Biochemist: The site on this XRE family transcriptional regulator from Brevundimonas mixes acidic, basic and nonpolar side chains, many of them in loops. How does a nanobody pair those charges while covering the greasy patches?

The target sequence is: MNSDREQEGAVGNVTGAQLRAARGLLNMSVSDLSERTGLAINTIRKAEKTNGPAEVTTASARLLVTTLESAGVLFIAADRHGAGVRLESPDQEPLRRRRDKPSA

The starting nanobody is: QVQLQESGGGLVQPGGSLRLSCAASGFTGDIINSSWVRQAPGEGREWVSRISNDGAFIYYADSVKGRFTIARDNVKNTLYLLMDSLKSDDTAVYYCARRVRGDGFFSVYYYWGQGTQVTVSS

Modelled complex:
């Protein structure tokens, strides 16, 4: 029925490495992500501690993933290559931190 | 049944303006973001603009920044692209796309409209 839709991503656990890489692509600090998700800084640090599956509740992992996806991150499940992340569009500028000002 | 339907394209002279609309219906999953993507003949797809479902993140391609504005009307479930100062390089089919959460953490789908033609010629 919905064979005409384009699927991205696959079922799986987000890894701490993926979360760190996603923040890097967005130039987003742990503090920025904490503010946007409502998760404590220590919760995010725990999620990112290992390169393997993030050591947090499923609800926290989903919130982290959903927030980063809204900001333009594609999460890529492992296949014949390792798991990864990429930007949804090639022209995307990194997000500005709240304390940063536009050039003027 | 999920549908995205674009409208508002047409023939316009350089410097002109158009407003594209994308009416959405039948969506039941969590919406991640909505986008305008264009494709000129013989070229790849170019993401023109994107807006997150809550409006917190907005993206414009450098080629359109300052000339195009993306907007959402949540009541009508409609996405808009306001295009000003159009150039011949903007000639393309413009597609509405919506990124929607599937059943898993990484399970996402893109839904695409049929496209609306914009032609900018003098």
């Amino acid at each position: 029925m919905n064979s005409d839709r384009e699927q991205e991503g696959a079922v799986g656990n987000v890894t701490g490495a993926q979360l760190r890489a996603a923040r890097g692509l967005l130039n987003m600090s742990v503090s920025d992500l904490s503010e946007r998700t409502g998760l404590a800084i220590n919760t995010i640090r725990k999620a990112e501690k290992t390169n393997g599956p993030a050591e947090v509740t499923t609800a926290s992992a989903r919130l982290l993933v959903t927030t980063l996806e809204s900001a333009g991150v594609l999460f890529i499940a492992a296949d014949r290559h390792g798991a990864g992340v990429r930007l949804e569009s090639p022209d995307q500028e990194p997000l500005r931190r709240r304390r940063d000002k536009p050039s003027a | 049944q999920v549908q995205l339907q674009e409208s508002g394209g047409g023939l316009v002279q350089p410097g002109g303006s158009l407003r594209l609309s994308c009416a959405a219906s039948g969506f039941t999953g969590d919406i991640i973001n909505s986008s305008w993507v264009r494709q000129a003949p013989g070229e790849g797809r170019e993401w023109v603009s994107r807006i997150s479902n809550d409006g917190a993140f907005i993206y414009y391609a450098d080629s359109v920044k300052g000339r195009f504005t993306i907007a959402r009307d949540n009541v009508k479930n409609t996405l808009y692209l306001l295009m000003d100062s159009l150039k011949s390089d903007d000639t393309a089919v413009y597609y509405c796309a919506r990124r929607v959460r599937g059943d898993g953490f990484f399970s996402v789908y893109y839904y695409w409209g049929q496209g609306t033609q914009v032609t900018v010629s003098s």

Structural biologist: Every structure here, and every gain, loss or tie in binding, is computed rather than measured. Numbering is sequential along each chain, not an antibody scheme. Each variant mutates the best nanobody so far, which we call the reference.

Biochemist: Would G to F at position 104 with F to L at position 106, both in CDR3, be expected to raise or lower binding?

Structural biologist: Raise it, most likely, so both carry forward. F104 rests against target V11, which glycine only grazes. L106 keeps target N13 and V14 but trades F75 and A77 for V65. Better nonpolar fit may explain the gain, though neither mutation can be credited alone.

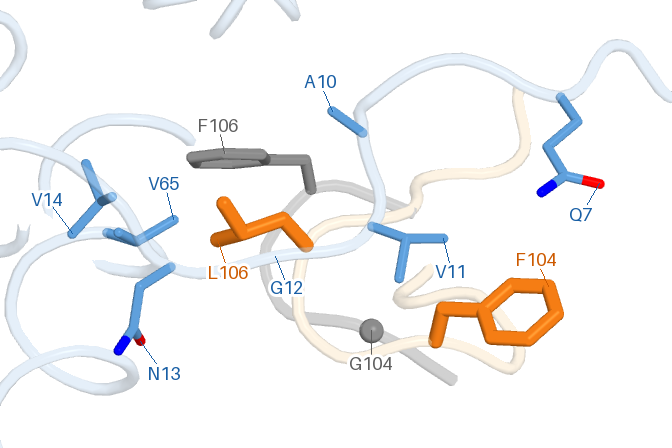
G to F at position 104 and F to L at position 106 near target V11, V14 and V65, with old side chains gray, new ones orange and target residues blue. Only one of the repeated predictions is pictured each time, with dashes for its possible hydrogen bonds; the text follows the consensus of the predictions, so the two can differ.

Biochemist: True or false: A to Y at position 56, in CDR2, would boost affinity.

Structural biologist: True, predicted affinity goes up, and Y56 joins the reference. Alanine scarcely reaches target R36, whereas tyrosine lies against it, plausibly giving the long arginine side chain a broad surface to rest on.

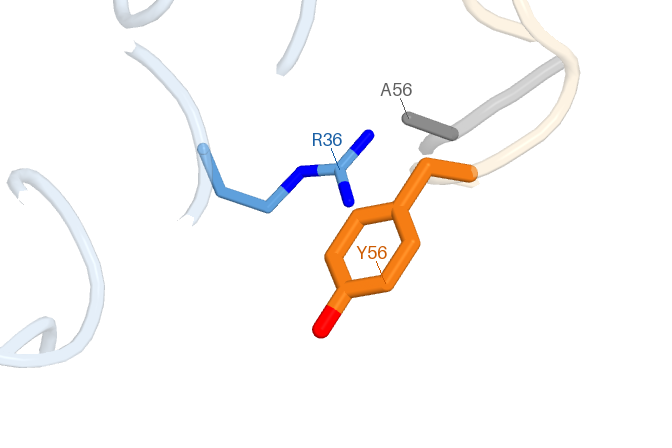
A to Y at position 56 beside target R36.

Biochemist: Does I to Q at position 32, in CDR1, bring about stronger binding?

Structural biologist: No, predicted binding weakens, so I32 stays. Glutamine hydrogen-bonds to target E69 but gives up isoleucine's packing against E69 and S70. Binder R99 also loses its salt bridge to E69, so the new bond apparently doesn't cover the cost.

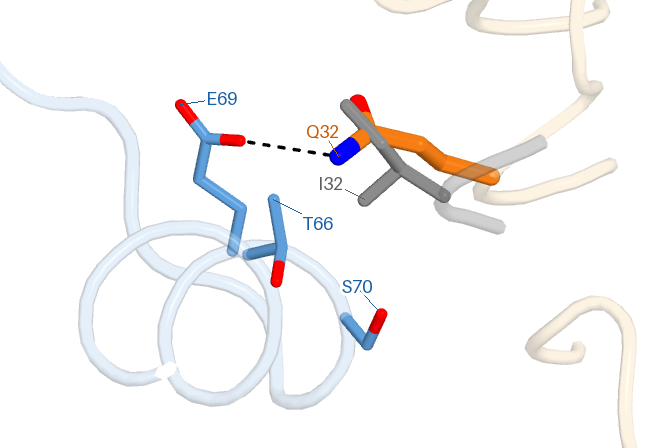
I to Q at position 32 near target T66, E69 and S70.

Biochemist: Does Y to H at position 59, in CDR2, help or hurt?

Structural biologist: Neither, by prediction, and the reference keeps Y59. Tyrosine contacts target S89 and Q92, the smaller ring only Q92. Gains elsewhere, including a salt bridge from binder D30 to target R62, may compensate.

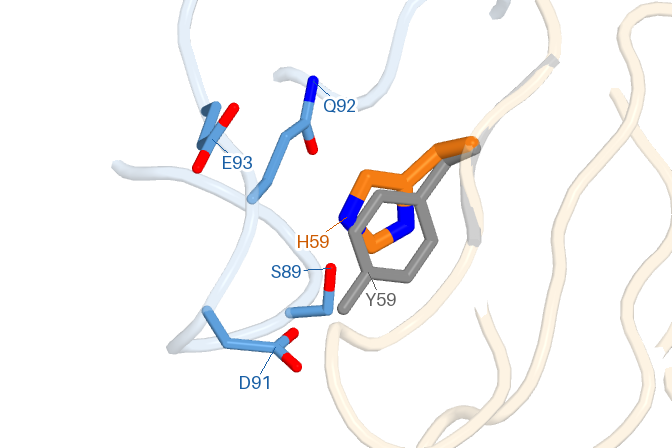
Y to H at position 59 near target S89 and Q92.

Biochemist: Is the variant with I to H at position 32 and Y to W at position 109 a stronger binder?

Structural biologist: No, it's predicted to be weaker, and neither mutation stays. In CDR3, W109 meets target R5 and Q7 just as tyrosine does. H32, however, loses the packing against target E69 and S70 and finds no stable partner, making it the likelier cause.

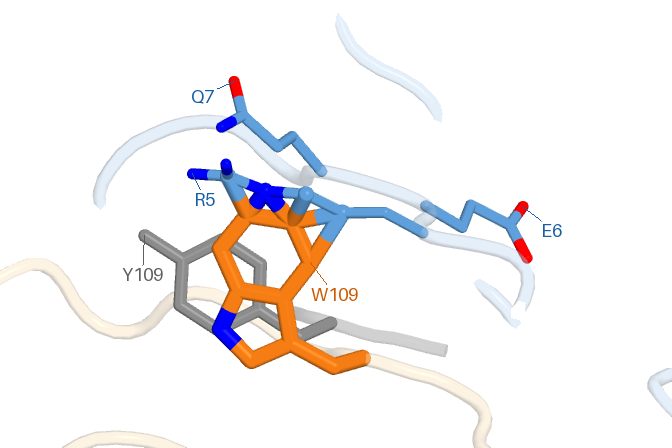
Y to W at position 109 near target R5 and Q7.

Biochemist: Take R to K at position 50 with R to E at position 101. Is that a stronger binder than the reference, or a weaker one?

Structural biologist: A far weaker one in the prediction, so both arginines stay. In the reference, R50 of CDR2 forms a salt bridge with target E88 and hydrogen-bonds to S89 and Q92. R101 of CDR3 pairs with target E69 and bonds to T66, despite lying near positive R62. The variant cannot be placed reliably, so I can only infer that lysine sustains less of that network, or that glutamate repels E69.

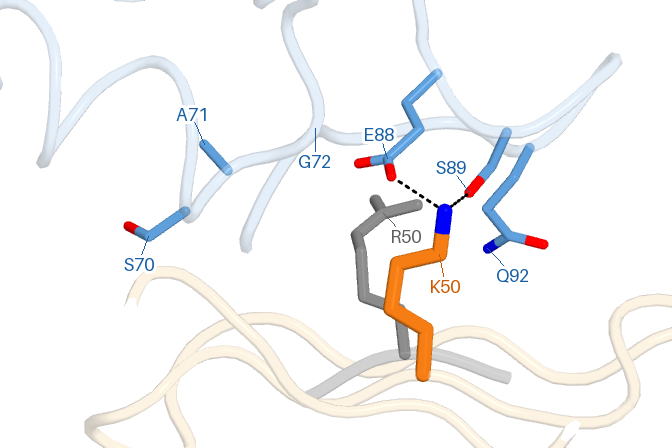
R to K at position 50 near target E88, S89 and Q92.

Biochemist: Would R to Y at position 99, in CDR3, be expected to raise or lower binding?

Structural biologist: Lower it, most likely, so R99 remains. Arginine forms salt bridges with target E8, E69 and E88 and hydrogen-bonds to the backbone of E69 and V73. Tyrosine offers only packing against target E69 and L74, probably leaving this acidic cluster short of positive charge.

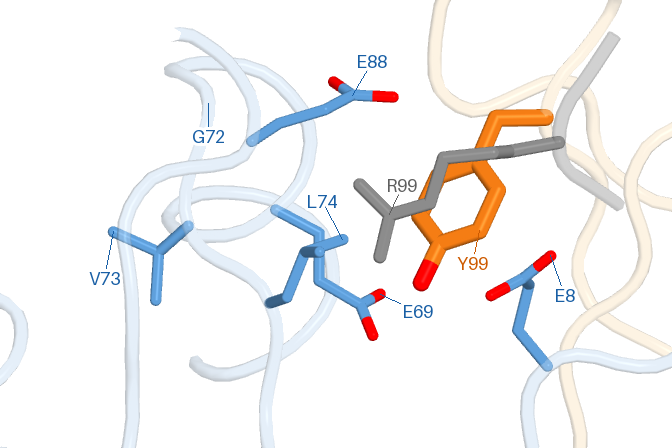
R to Y at position 99 among target E8, E69, L74 and E88.

Biochemist: True or false: N to D at position 33 with R to W at position 50 would boost affinity.

Structural biologist: False; predicted affinity falls steeply, and the reference stands. Its N33, in CDR1, hydrogen-bonds to target E88 and the E69 backbone, while its R50 pairs with E88. The variant has no trustworthy bound arrangement, but adding a negative charge and removing a positive one beside a glutamate is presumably costly.

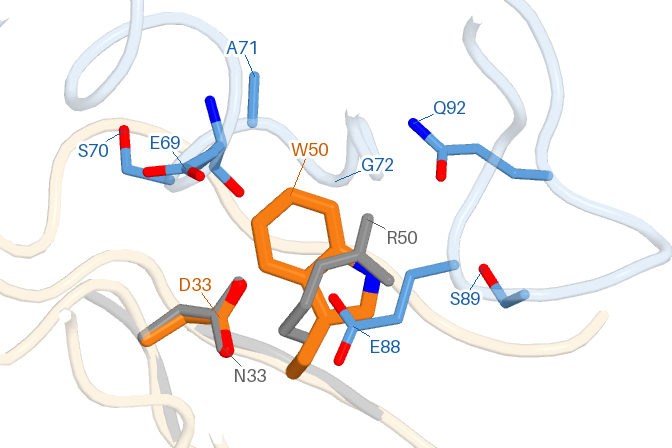
N to D at position 33 and R to W at position 50, laid onto the reference pose near target E69, E88 and Q92.

Biochemist: Does R to S at position 50 with V to Q at position 108 bring about stronger binding?

Structural biologist: No, modelled binding weakens greatly, and both are dropped. S50 merely brushes target S89, losing arginine's bonds to E88, S89 and Q92. In CDR3, Q108 loses valine's packing and backbone hydrogen bond with target E8 and only skims L74. The nanobody also shifts, so the losses are hard to separate.

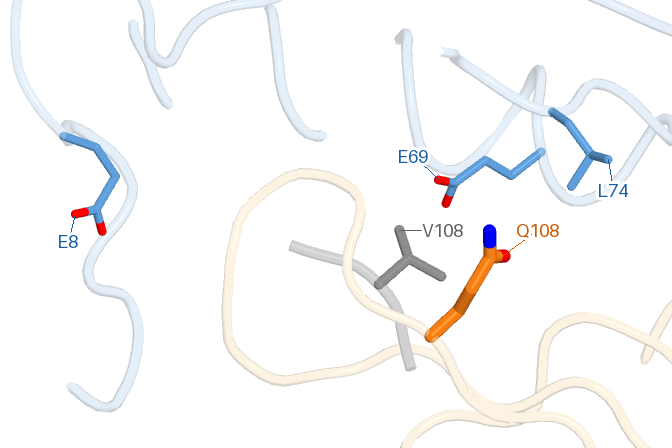
V to Q at position 108 near target E8, E69 and L74.

Biochemist: Does F to L at position 105 with V to T at position 108 help or hurt?

Structural biologist: It's predicted to help, and this becomes the reference. In CDR3, F105 only grazes target V11 and G12, whereas leucine settles against A61, R62 and V65 on a target helix. Binder L106 also gains target F75, and binder D30 pairs with R62. T108 swaps valine's hold on target E8 for faint contacts, so leucine seems the likelier contributor, though no variant isolates it.

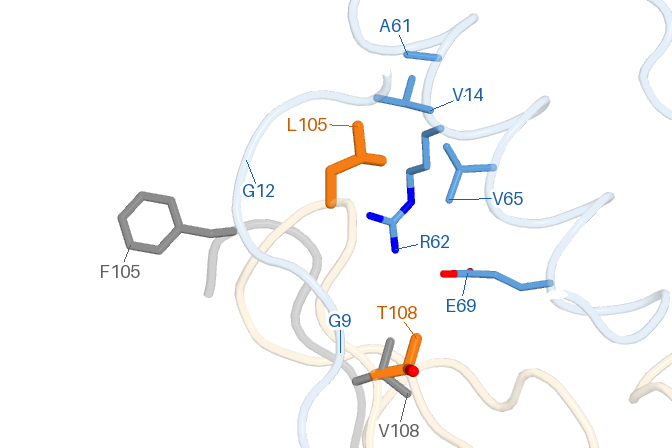
F to L at position 105 and V to T at position 108 near target A61, R62, V65 and E69, with the old binder laid onto the new pose.

Biochemist: Is the variant with F to P at position 57 and L to V at position 106 a stronger binder?

Structural biologist: No, it's expected to be much weaker, and is set aside. F57, in CDR2, spans target M28, T67, S70, A71 and L95; proline retains only A71. V106 loses leucine's packing against target A10, V14, V65 and F75, and its backbone bond to A10. Both replacements look too small for these largely nonpolar patches.

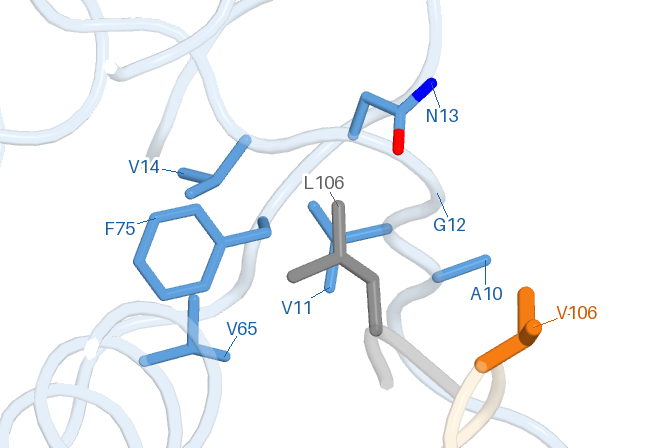
L to V at position 106 near target A10, V14, V65 and F75.

Biochemist: Which better describes Y to G at position 56 with Y to S at position 110: a stronger binder or a weaker one?

Structural biologist: A much weaker one, as computed, so both tyrosines stay. G56 replaces ring packing against target R36 with a backbone hydrogen bond. In CDR3, Y110 touches and hydrogen-bonds to target E88 and pairs with the E6 backbone, while serine holds nothing steadily. Removing either ring could contribute.

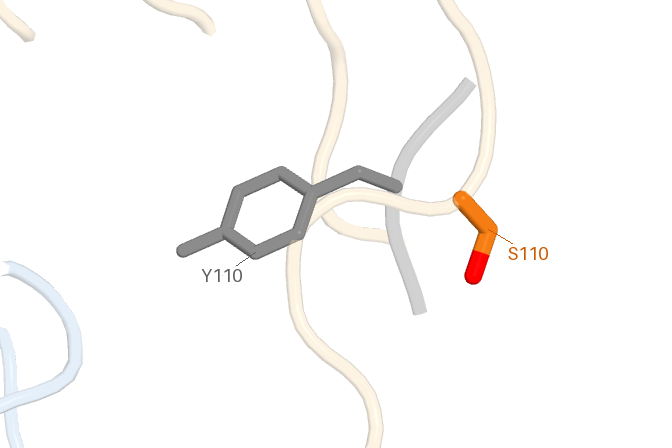
Y to S at position 110, with the old binder laid onto the new pose and no target residue close enough to draw.

Biochemist: Would Y to W at position 56 with T to R at position 108 be expected to raise or lower binding?

Structural biologist: Lower it, most likely by a lot, so neither is kept. W56 still lies against target R36. R108 turns threonine's faint contacts into a salt bridge with target E69 and a backbone bond with E8. Binder D30 loses its pairing with target R62, but the contacts don't explain so large a drop.

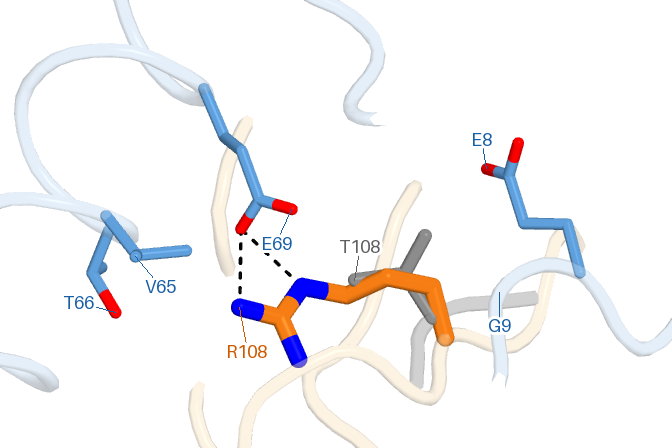
T to R at position 108 near target E8 and E69.

Biochemist: True or false: Y to R at position 56 with Y to E at position 109 would boost affinity.

Structural biologist: False; computed affinity goes down, and the reference is unchanged. Unlike tyrosine, R56 hardly meets target R36, perhaps through charge repulsion. E109 loses tyrosine's packing and hydrogen bond with target R5 and, despite the opposite charge, forms no stable pair. The nanobody's position shifts too.

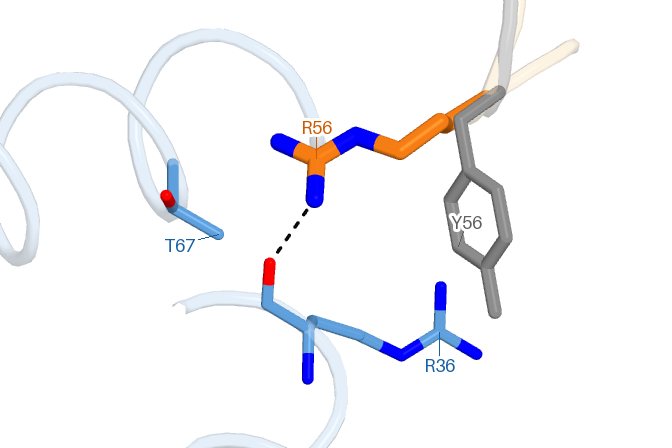
Y to R at position 56 near target R36 and T67, with the old binder laid onto the new pose.

Biochemist: Does Y to A at position 56 with L to F at position 106 bring about stronger binding?

Structural biologist: No, predicted binding weakens sharply, so Y56 and L106 remain. A56 trades packing against target R36 for a backbone bond, and binder D54 loses its salt bridge to R36. F106 keeps target V14, V65 and F75 and adds A77, but loses packing and backbone pairing with A10. Alanine has already fared worse than tyrosine here, so phenylalanine's share is uncertain.

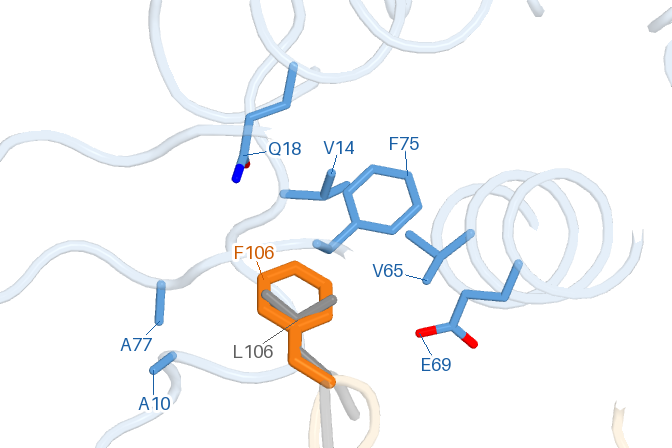
L to F at position 106 near target A10, V14, F75 and A77, with the old binder laid onto the new pose.

Biochemist: Does Y to H at position 110 help or hurt?

Structural biologist: It hurts in the prediction, so Y110 stays. Histidine preserves the backbone bond to target E6 but loses the hydrogen bond and packing with E88, probably because it is shorter. Binder R99 also loses its salt bridge to target E69.

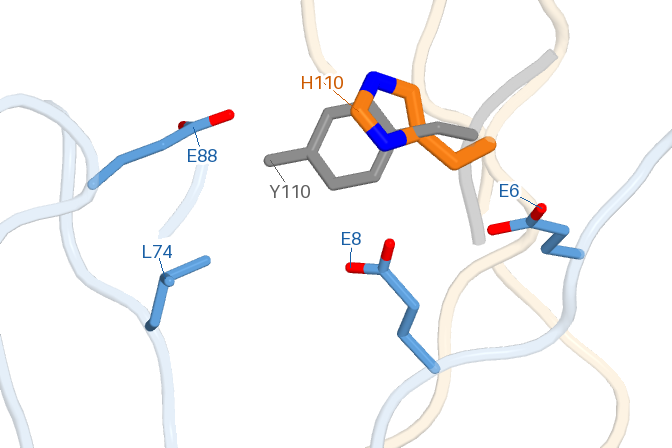
Y to H at position 110 near target E6 and E88.

Biochemist: Which design comes out best overall?

Structural biologist: The one with A to Y at position 56, G to F at position 104, F to L at positions 105 and 106, and V to T at position 108. It is predicted to bind far better than the start, with a confidently modelled interface.

Its sequence is: QVQLQESGGGLVQPGGSLRLSCAASGFTGDIINSSWVRQAPGEGREWVSRISNDGYFIYYADSVKGRFTIARDNVKNTLYLLMDSLKSDDTAVYYCARRVRGDFLLSTYYYWGQGTQVTVSS

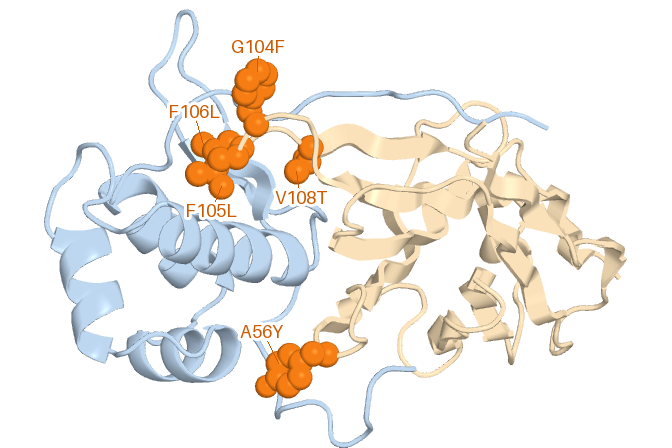
The final complex, with the target pale blue, the binder pale orange and side chains that differ from the start as orange spheres.

Biochemist: So what does this target want from a binder?

Structural biologist: Around target E69 and E88, the predictions favor positive charge and hydrogen-bond donors, supplied by binder R50, R99, R101, N33 and Y110, with nonpolar I32 alongside. They favor aromatic rings in CDR2: Y56 against target R36, and F57 across the patch around target A71. In CDR3, they favor hydrophobic F104, L105 and L106 against target V11, V14, V65 and F75. Single mutations support the choices at binder positions 32, 56, 99 and 110, and show that 59 tolerates histidine; the rest depend on paired changes.

The predictions argue against placing acids beside the target's glutamates, shrinking well-packed side chains, or assuming that an added hydrogen bond or salt bridge makes a better design.